Scientist: What surface does the binder cover on this acyl carrier protein from Pedobacter?

The target sequence: MEEHKFLINFSKQFDETDPELIKIDTNFRELDEWSSLTALSVMAMSDTEYGVNLTAEDLGKSSTLADIYRIIKGKL

The starting minibinder: SREERRLRKLREGLRAAMRAYERGEVDLLRSVLSSPELIKYAPHYVKWMKEDGVKLDESFIKDFMKRLREVAPEVAERVERGEAQ

Predicted complex (target, then binder):
């Protein structure tokens, strides 16, 4: 699982957020577009791209994209 | 439009939730059906599940219909009359 590809996949879940704001140390909750819909989209992306069940609890424990990346990688 | 993009994302998310459900992983589907922010889209869930041929077990249907009656009783009434036939 390549970090650069993960960042691209994550950024695709946002329609109005500049991809340049999506870095491994970005706190996703601070993104203006973060919402229940974008959270669902991220969890769906984890299933589609990686075959991993990323849960609402996993997101609740996370603050940065690094946290999400680590969780997905750990479940591969 | 912006709303059309949001509906497309929601439908794709629901499909992913249904795939996980079919594998026995129910948390994503439960989250979608329980979300206060997303419940306003409940009329679309019924339509999309029918179009996609989705089959849920009776306990999920009961929970979904209970929440739908609380949020959008006119839609729940239509679903009960149309789908029960």
């Amino acid at each position: 699982m390549e970090e650069h590809k993960f960042l691209i996949n994550f950024s695709k879940q946002f329609d109005e957020t500049d991809p340049e704001l999506i870095k491994i140390d970005t706190n996703f909750r601070e993104l203006d577009e973060w919402s229940s819909l974008t959270a669902l989209s991220v969890m769906a992306m984890s299933d589609t791209e990686y075959g991993v069940n990323l849960t609402a609890e996993d997101l609740g424990k996370s603050s940065t994209l690094a946290d999400i990346y680590r969780i997905i990688k750990g479940k591969l | 439009s912006r709303e059309e993009r949001r509906l497309r994302k929601l439908r794709e998310g629901l499909r992913a939730a249904m795939r996980a459900y079919e594998r026995g992983e129910v948390d994503l589907l439960r989250s979608v059906l329980s979300s206060p922010e997303l419940i306003k889209y409940a009329p679309h869930y019924v339509k999309w599940m029918k179009e996609d041929g989705v089959k849920l077990d009776e306990s999920f249907i009961k929970d979904f219909m209970k929440r739908l009656r609380e949020v959008a009783p006119e839609v729940a009434e239509r679903v009960e009359r149309g789908e029960a036939q």

Colleague: A helical face carrying the target's S36, L37, L40, M43 and A44, with acidic D15 and E16 at one edge and D47 at the other. The binder's first helix runs across it, and its second and third helices sit alongside. All structures and binding changes here are model predictions, not observations.

Scientist: With the starting design as incumbent, what about the binder's E to M at position 25 and S to L at 35? These loop residues graze the target's N53 and S36, respectively.

Colleague: The pair is predicted to weaken binding greatly, leaving no reliable pose. Such light contacts don't explain that.

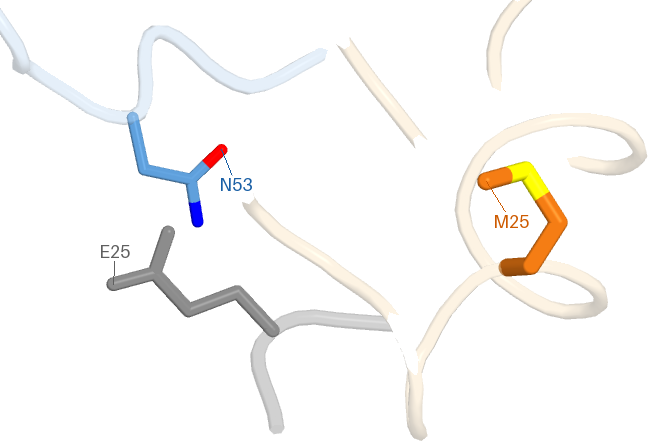
E to M at 25 near target N53, overlaid on the incumbent's pose, with the old side chain gray, the new orange and target residues blue. Each close-up shows one of several predicted models, with close polar atoms joined by dashes; only those that persist from model to model count as bonds in the text.

Scientist: R to N at 19 and E to M at 37? R19 forms a salt bridge with the target's D47, while E37 lies against its S36, hydrogen bonding to side chain and backbone.

Colleague: This underperforms badly in silico, and the binder's placement becomes uncertain. Two polar anchors go at once, and either could matter.

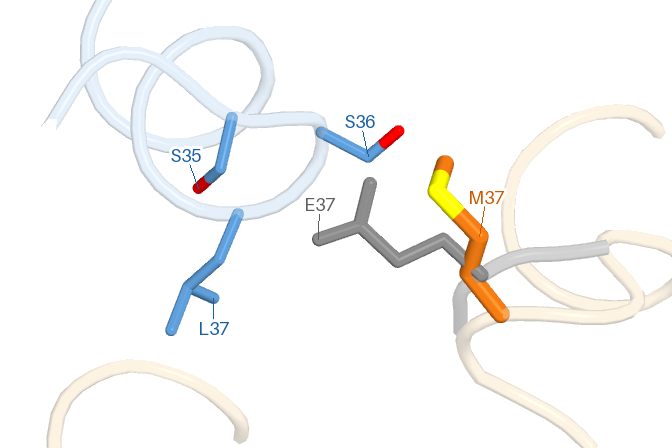
E to M at 37, overlaid on the incumbent's pose, with target S35, S36 and L37.

Scientist: R to E at 5? That first-helix arginine pairs with the target's D15.

Colleague: The calculation disfavors it. Although the binder's E25 gains a hydrogen bond to N53, the new glutamate sits near D15, probably turning attraction into repulsion.

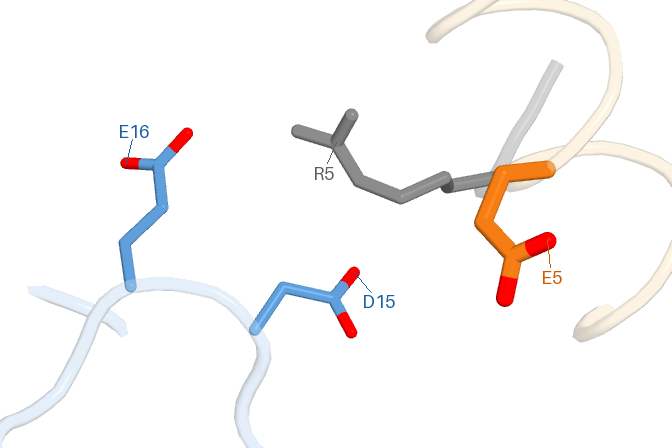
R to E at 5, with target D15 and E16.

Scientist: E to N at 37 alone, in the third helix, where it meets the target's S36?

Colleague: Predicted binding weakens sharply, with no dependable pose. Asparagine is shorter and neutral, so it may be unable to reproduce glutamate's hydrogen bonds.

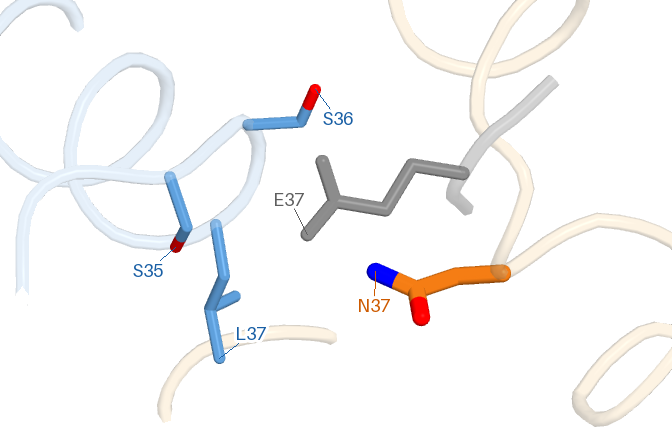
E to N at 37, overlaid on the incumbent's pose, with target S35, S36 and L37.

Scientist: V to A at 32 and L to A at 38? V32 rests on the target's L40, and L38 on its S36 and L37.

Colleague: That design underperforms in silico, and its docking is uncertain. Two alanines presumably leave the target's leucines poorly covered.

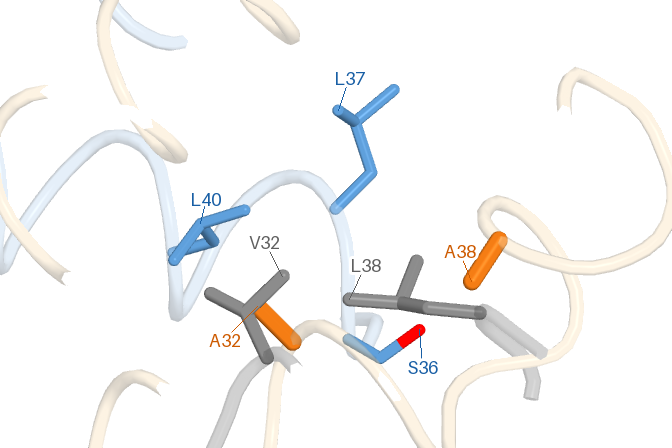
V to A at 32 and L to A at 38, with target S36, L37 and L40.

Scientist: E to R at 22 and I to E at 61, in the first and fourth helices? Neither has a lasting target contact.

Colleague: The calculation favors this design, so both changes enter the incumbent. Neither new residue engages the target, though the binder's D27 now rests against T55. Any effect is probably indirect, and neither change can claim it alone.

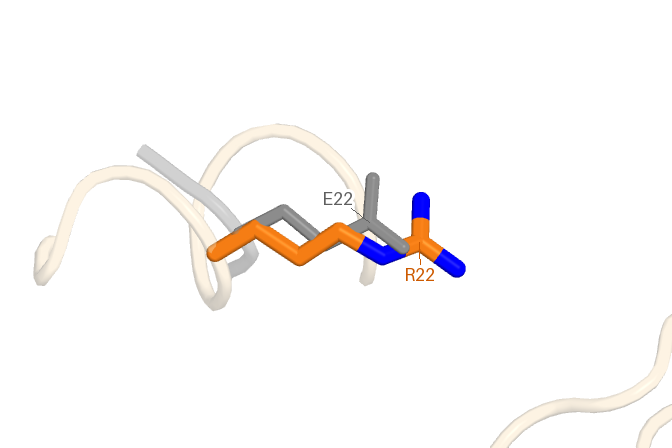
E to R at 22, with no target residue close enough to draw.

Scientist: S to E at 31? This second-helix serine just brushes the target's A56.

Colleague: It is predicted to weaken binding. Glutamate finds no stable partner, and may be too large or too charged for the spot.

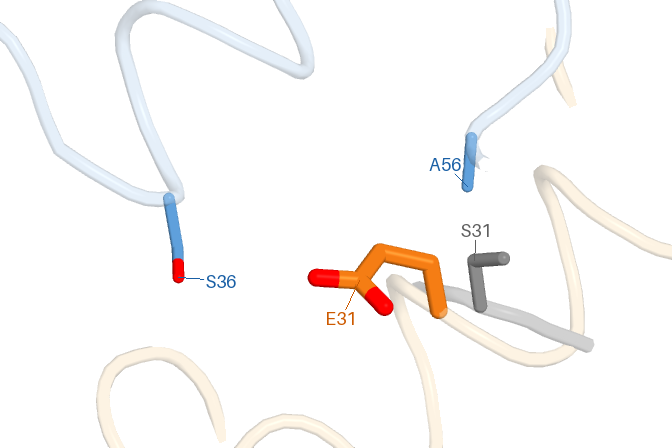
S to E at 31, with target S36 and A56.

Scientist: R to E at 5 with A to E at 72? R5 now only grazes the target's D15, and A72 is in a loop without target contacts.

Colleague: Together they are strongly disfavored by the calculation. E5 again sits near D15, suggesting repulsion. E72 makes no steady contact, and its share is unclear.

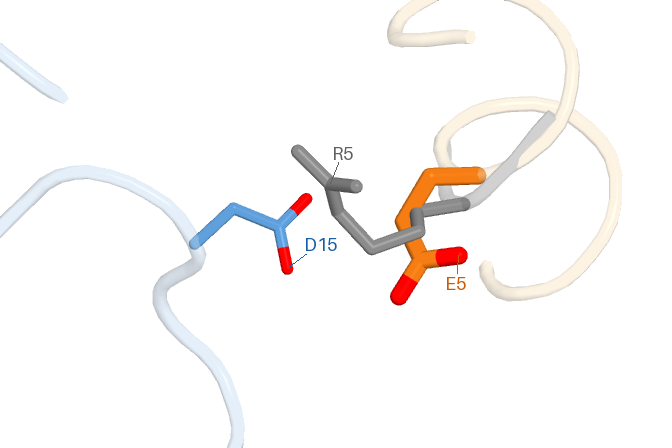
R to E at 5, with target D15.

Scientist: R to A at 5 and E to Q at 37, the residues facing the target's D15 and S36?

Colleague: The incumbent stays, as this underperforms in silico. A5 loses touch with the target. Q37 keeps one hydrogen bond to S36 but loses the backbone bond and the packing, hinting that an amide is an incomplete substitute.

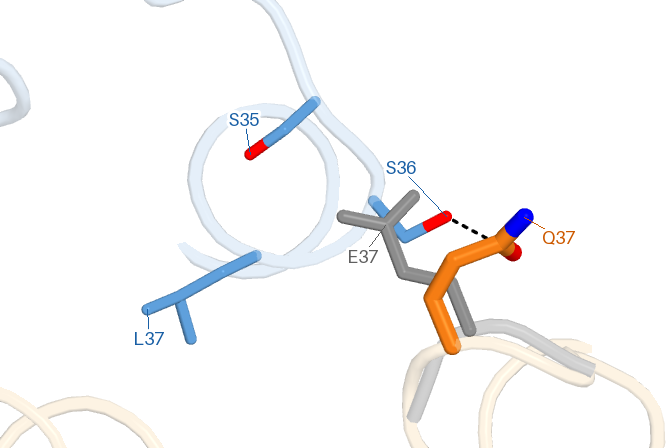
E to Q at 37, with target S35, S36 and L37.

Scientist: E to R at 37, replacing that hydrogen-bonding partner of the target's S36?

Colleague: Binding is predicted to weaken considerably. Arginine still lies against S36, but both hydrogen bonds vanish, despite new contacts from the binder's A16 to D47 and E25 to N53. The site seems to prefer a charged acceptor, whereas arginine is a donor.

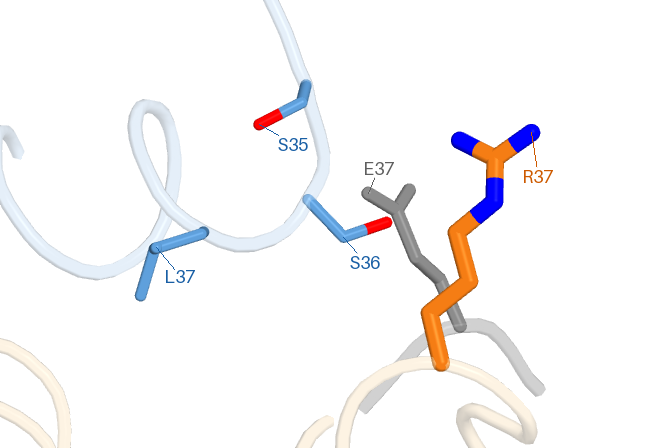
E to R at 37, with target S35, S36 and L37.

Scientist: R to L at 6 and L to E at 10? Both lean on the target's L37 from the first helix.

Colleague: The calculation heavily disfavors them and settles on no pose. Pressing a carboxylate against leucine is a plausible cost, though losing the arginine could contribute.

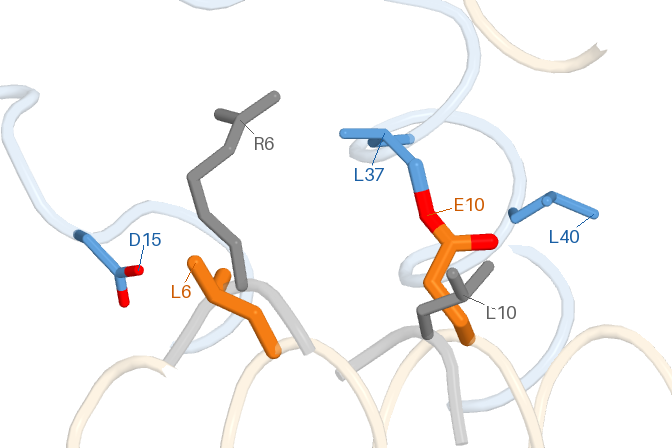
R to L at 6 and L to E at 10, with target D15, L37 and L40.

Scientist: R to L at 5 and D to P at 27? R5 skims the target's D15, and D27 contacts its T55.

Colleague: This underperforms by a wide margin in silico, without a trustworthy pose. Proline may disturb the second helix, but its effect isn't isolated.

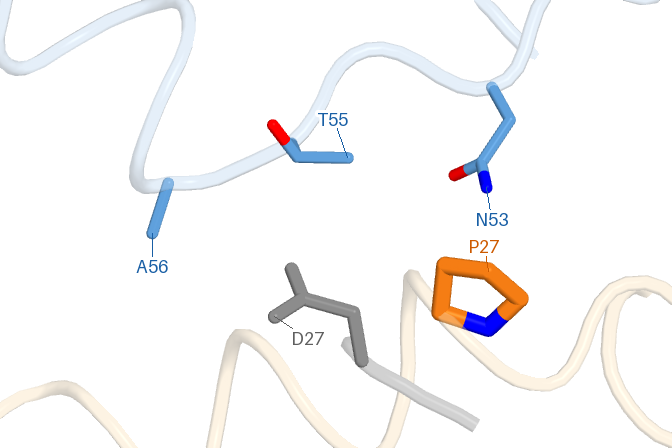
D to P at 27, with target N53, T55 and A56.

Scientist: V to L at 32 and V to K at 71? V32 sits on the target's L40, while V71, in the fourth helix, has no regular target contact.

Colleague: This is predicted to strengthen binding substantially, and it becomes the incumbent. L32 still meets L40, and K71 stays off the target. The binder's A16 gains contact with D47, while L28 leaves L40, and E37 loses its packing and backbone bond at S36. Leucine's extra reach may fill the interface better, though K71 could also help.

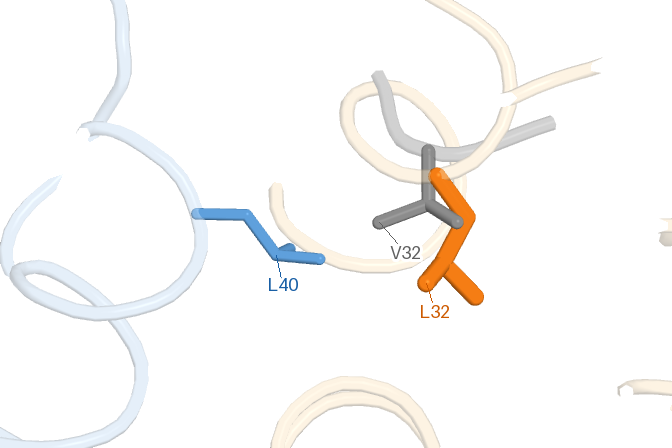
V to L at 32, with target L40.

Scientist: R to K at 6 and W to L at 48? R6 lies on the target's L37, and W48, in the third helix, has no steady target contact.

Colleague: The design is strongly disfavored by the calculation. K6 retains the L37 contact, but the binder's D27 loses a hydrogen bond to the backbone of A56. That hardly explains so large a drop; perhaps the tryptophan supports the binder's fold.

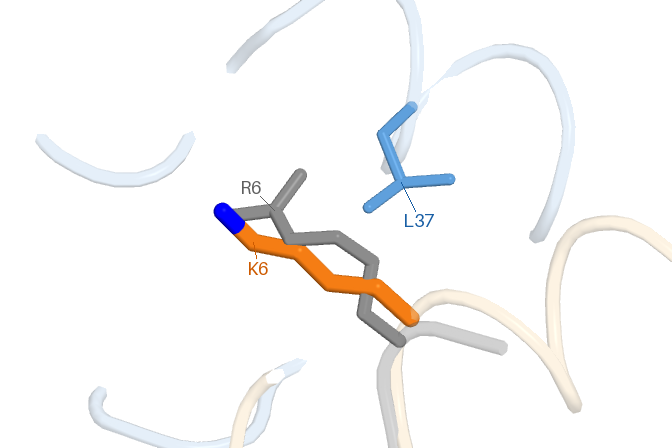
R to K at 6, with target L37.

Scientist: G to Y at 13 and D to Y at 27? G13 scarcely meets the target's L40 and A44, while D27 touches its T55 and bonds to the A56 backbone.

Colleague: Predicted binding is much weaker. Y13 packs against L40 and A44, and Y27 against N53, but the binder's R19 loses its salt bridge to D47, and its E25 moves near that acid. The rings may push the binder out of register.

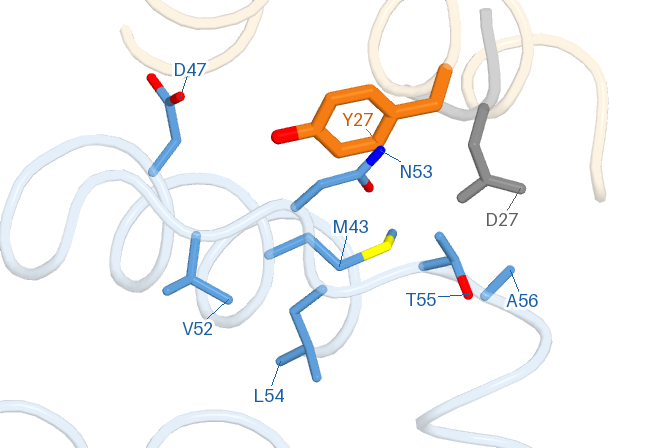
D to Y at 27, with target M43, D47, V52, N53, L54, T55 and A56.

Scientist: A to W at 16 and R to N at 19? A16 sits against the target's A44 and D47, and R19 bonds to its D47 and T48.

Colleague: They underperform severely in silico, with no credible pose. Tryptophan probably crowds a close approach, and asparagine cannot form the salt bridge.

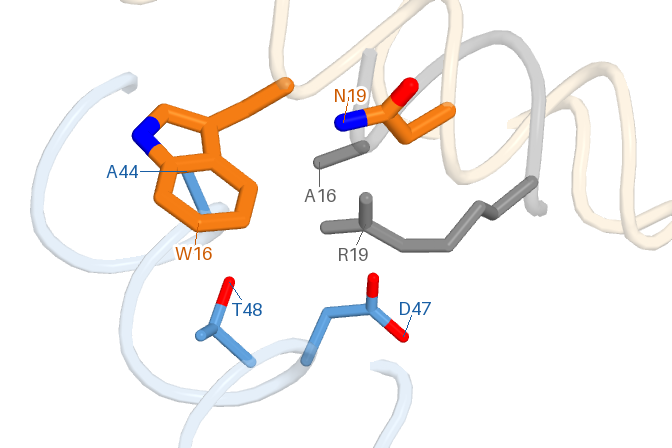
A to W at 16 and R to N at 19, with target A44, D47 and T48.

Scientist: S to A at 31? The serine now lightly touches the target's L40, M43 and A56.

Colleague: This outperforms the incumbent in silico and replaces it. A31 nestles against M43, and the binder's L28 gains contact with A44. D27 trades its A56 bond for a hydrogen bond and packing with N53. Given glutamate's result here, a small nonpolar side chain seems to suit this spot.

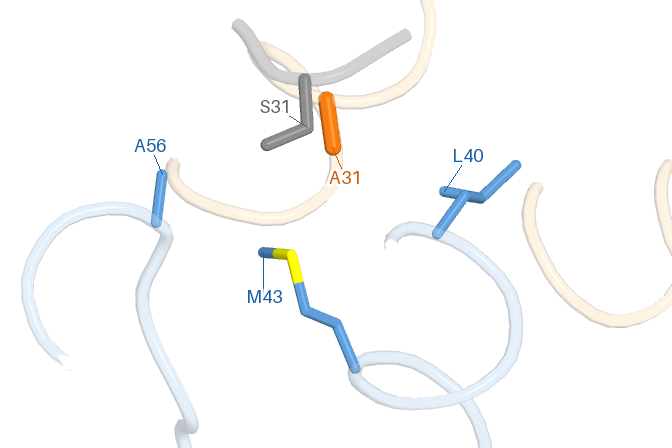
S to A at 31, with target L40, M43 and A56.

Scientist: K to S at 9 and L to M at 38? K9 bonds to the target's Q13 backbone and pairs with D15, while L38 covers its S36, L37 and L40.

Colleague: These are predicted to weaken binding markedly, and the pose becomes unreliable. Serine lacks lysine's reach and charge, and methionine may fit less snugly.

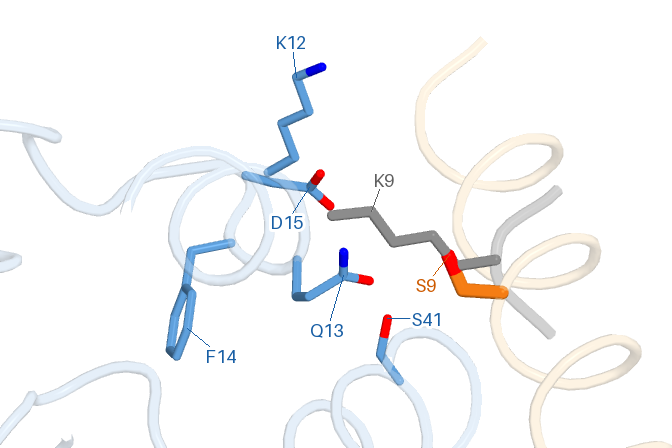
K to S at 9, with target K12, Q13, F14, D15 and S41.

Scientist: E to W at 25? That loop glutamate now rests on the target's N53.

Colleague: The calculation strongly disfavors it and cannot place the binder with confidence. Methionine here also appeared in a much poorer design, so the loop may prefer a polar residue, though the contacts leave the reason open.

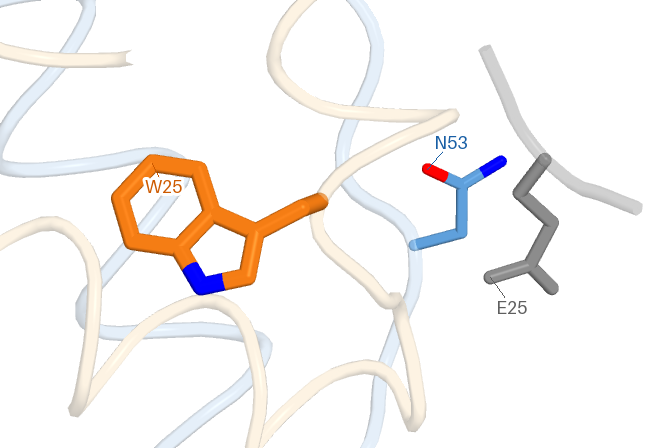
E to W at 25, overlaid on the incumbent's pose, with target N53.

Scientist: Which design comes out best overall?

Colleague: The one carrying E to R at 22, S to A at 31, V to L at 32, I to E at 61 and V to K at 71. It far outperforms the start in silico, with a confidently predicted interface.

Its sequence: SREERRLRKLREGLRAAMRAYRRGEVDLLRALLSSPELIKYAPHYVKWMKEDGVKLDESFEKDFMKRLREKAPEVAERVERGEAQ

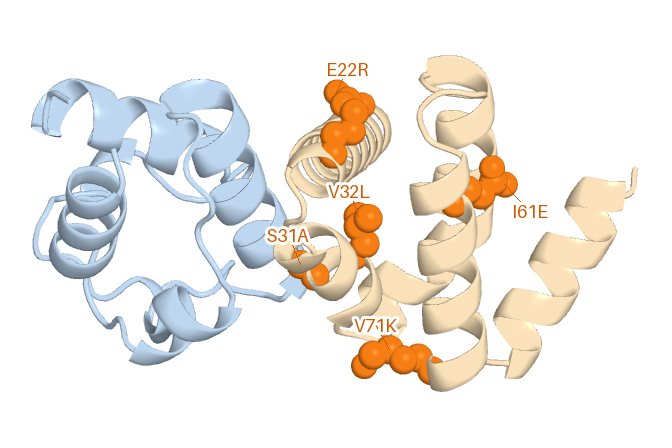
The whole complex, with the target pale blue, the binder pale orange and changed side chains as orange spheres.

Scientist: So what does this target want from a binder?

Colleague: The predictions favor a nonpolar center with positive flanks. The binder's L10, L28, L32 and L38, helped by R6, cover the target's L37, L40, M43 and A44, with small alanines at 16 and 31. The binder's R2 and K9 meet E16 and D15, while R19 and R23 meet D47. At the rim, its E25 and D27 lie against N53, and its S35 bonds to the target's S36.

They also favor keeping E37, since every design replacing it fares worse, although its contacts later fade. They disfavor acids at binder positions 5 and 31 and tryptophan at 25. On the less certain evidence of paired changes, they also count against bulky rings at 13, 16 or 27, and against shrinking or charging the nonpolar center.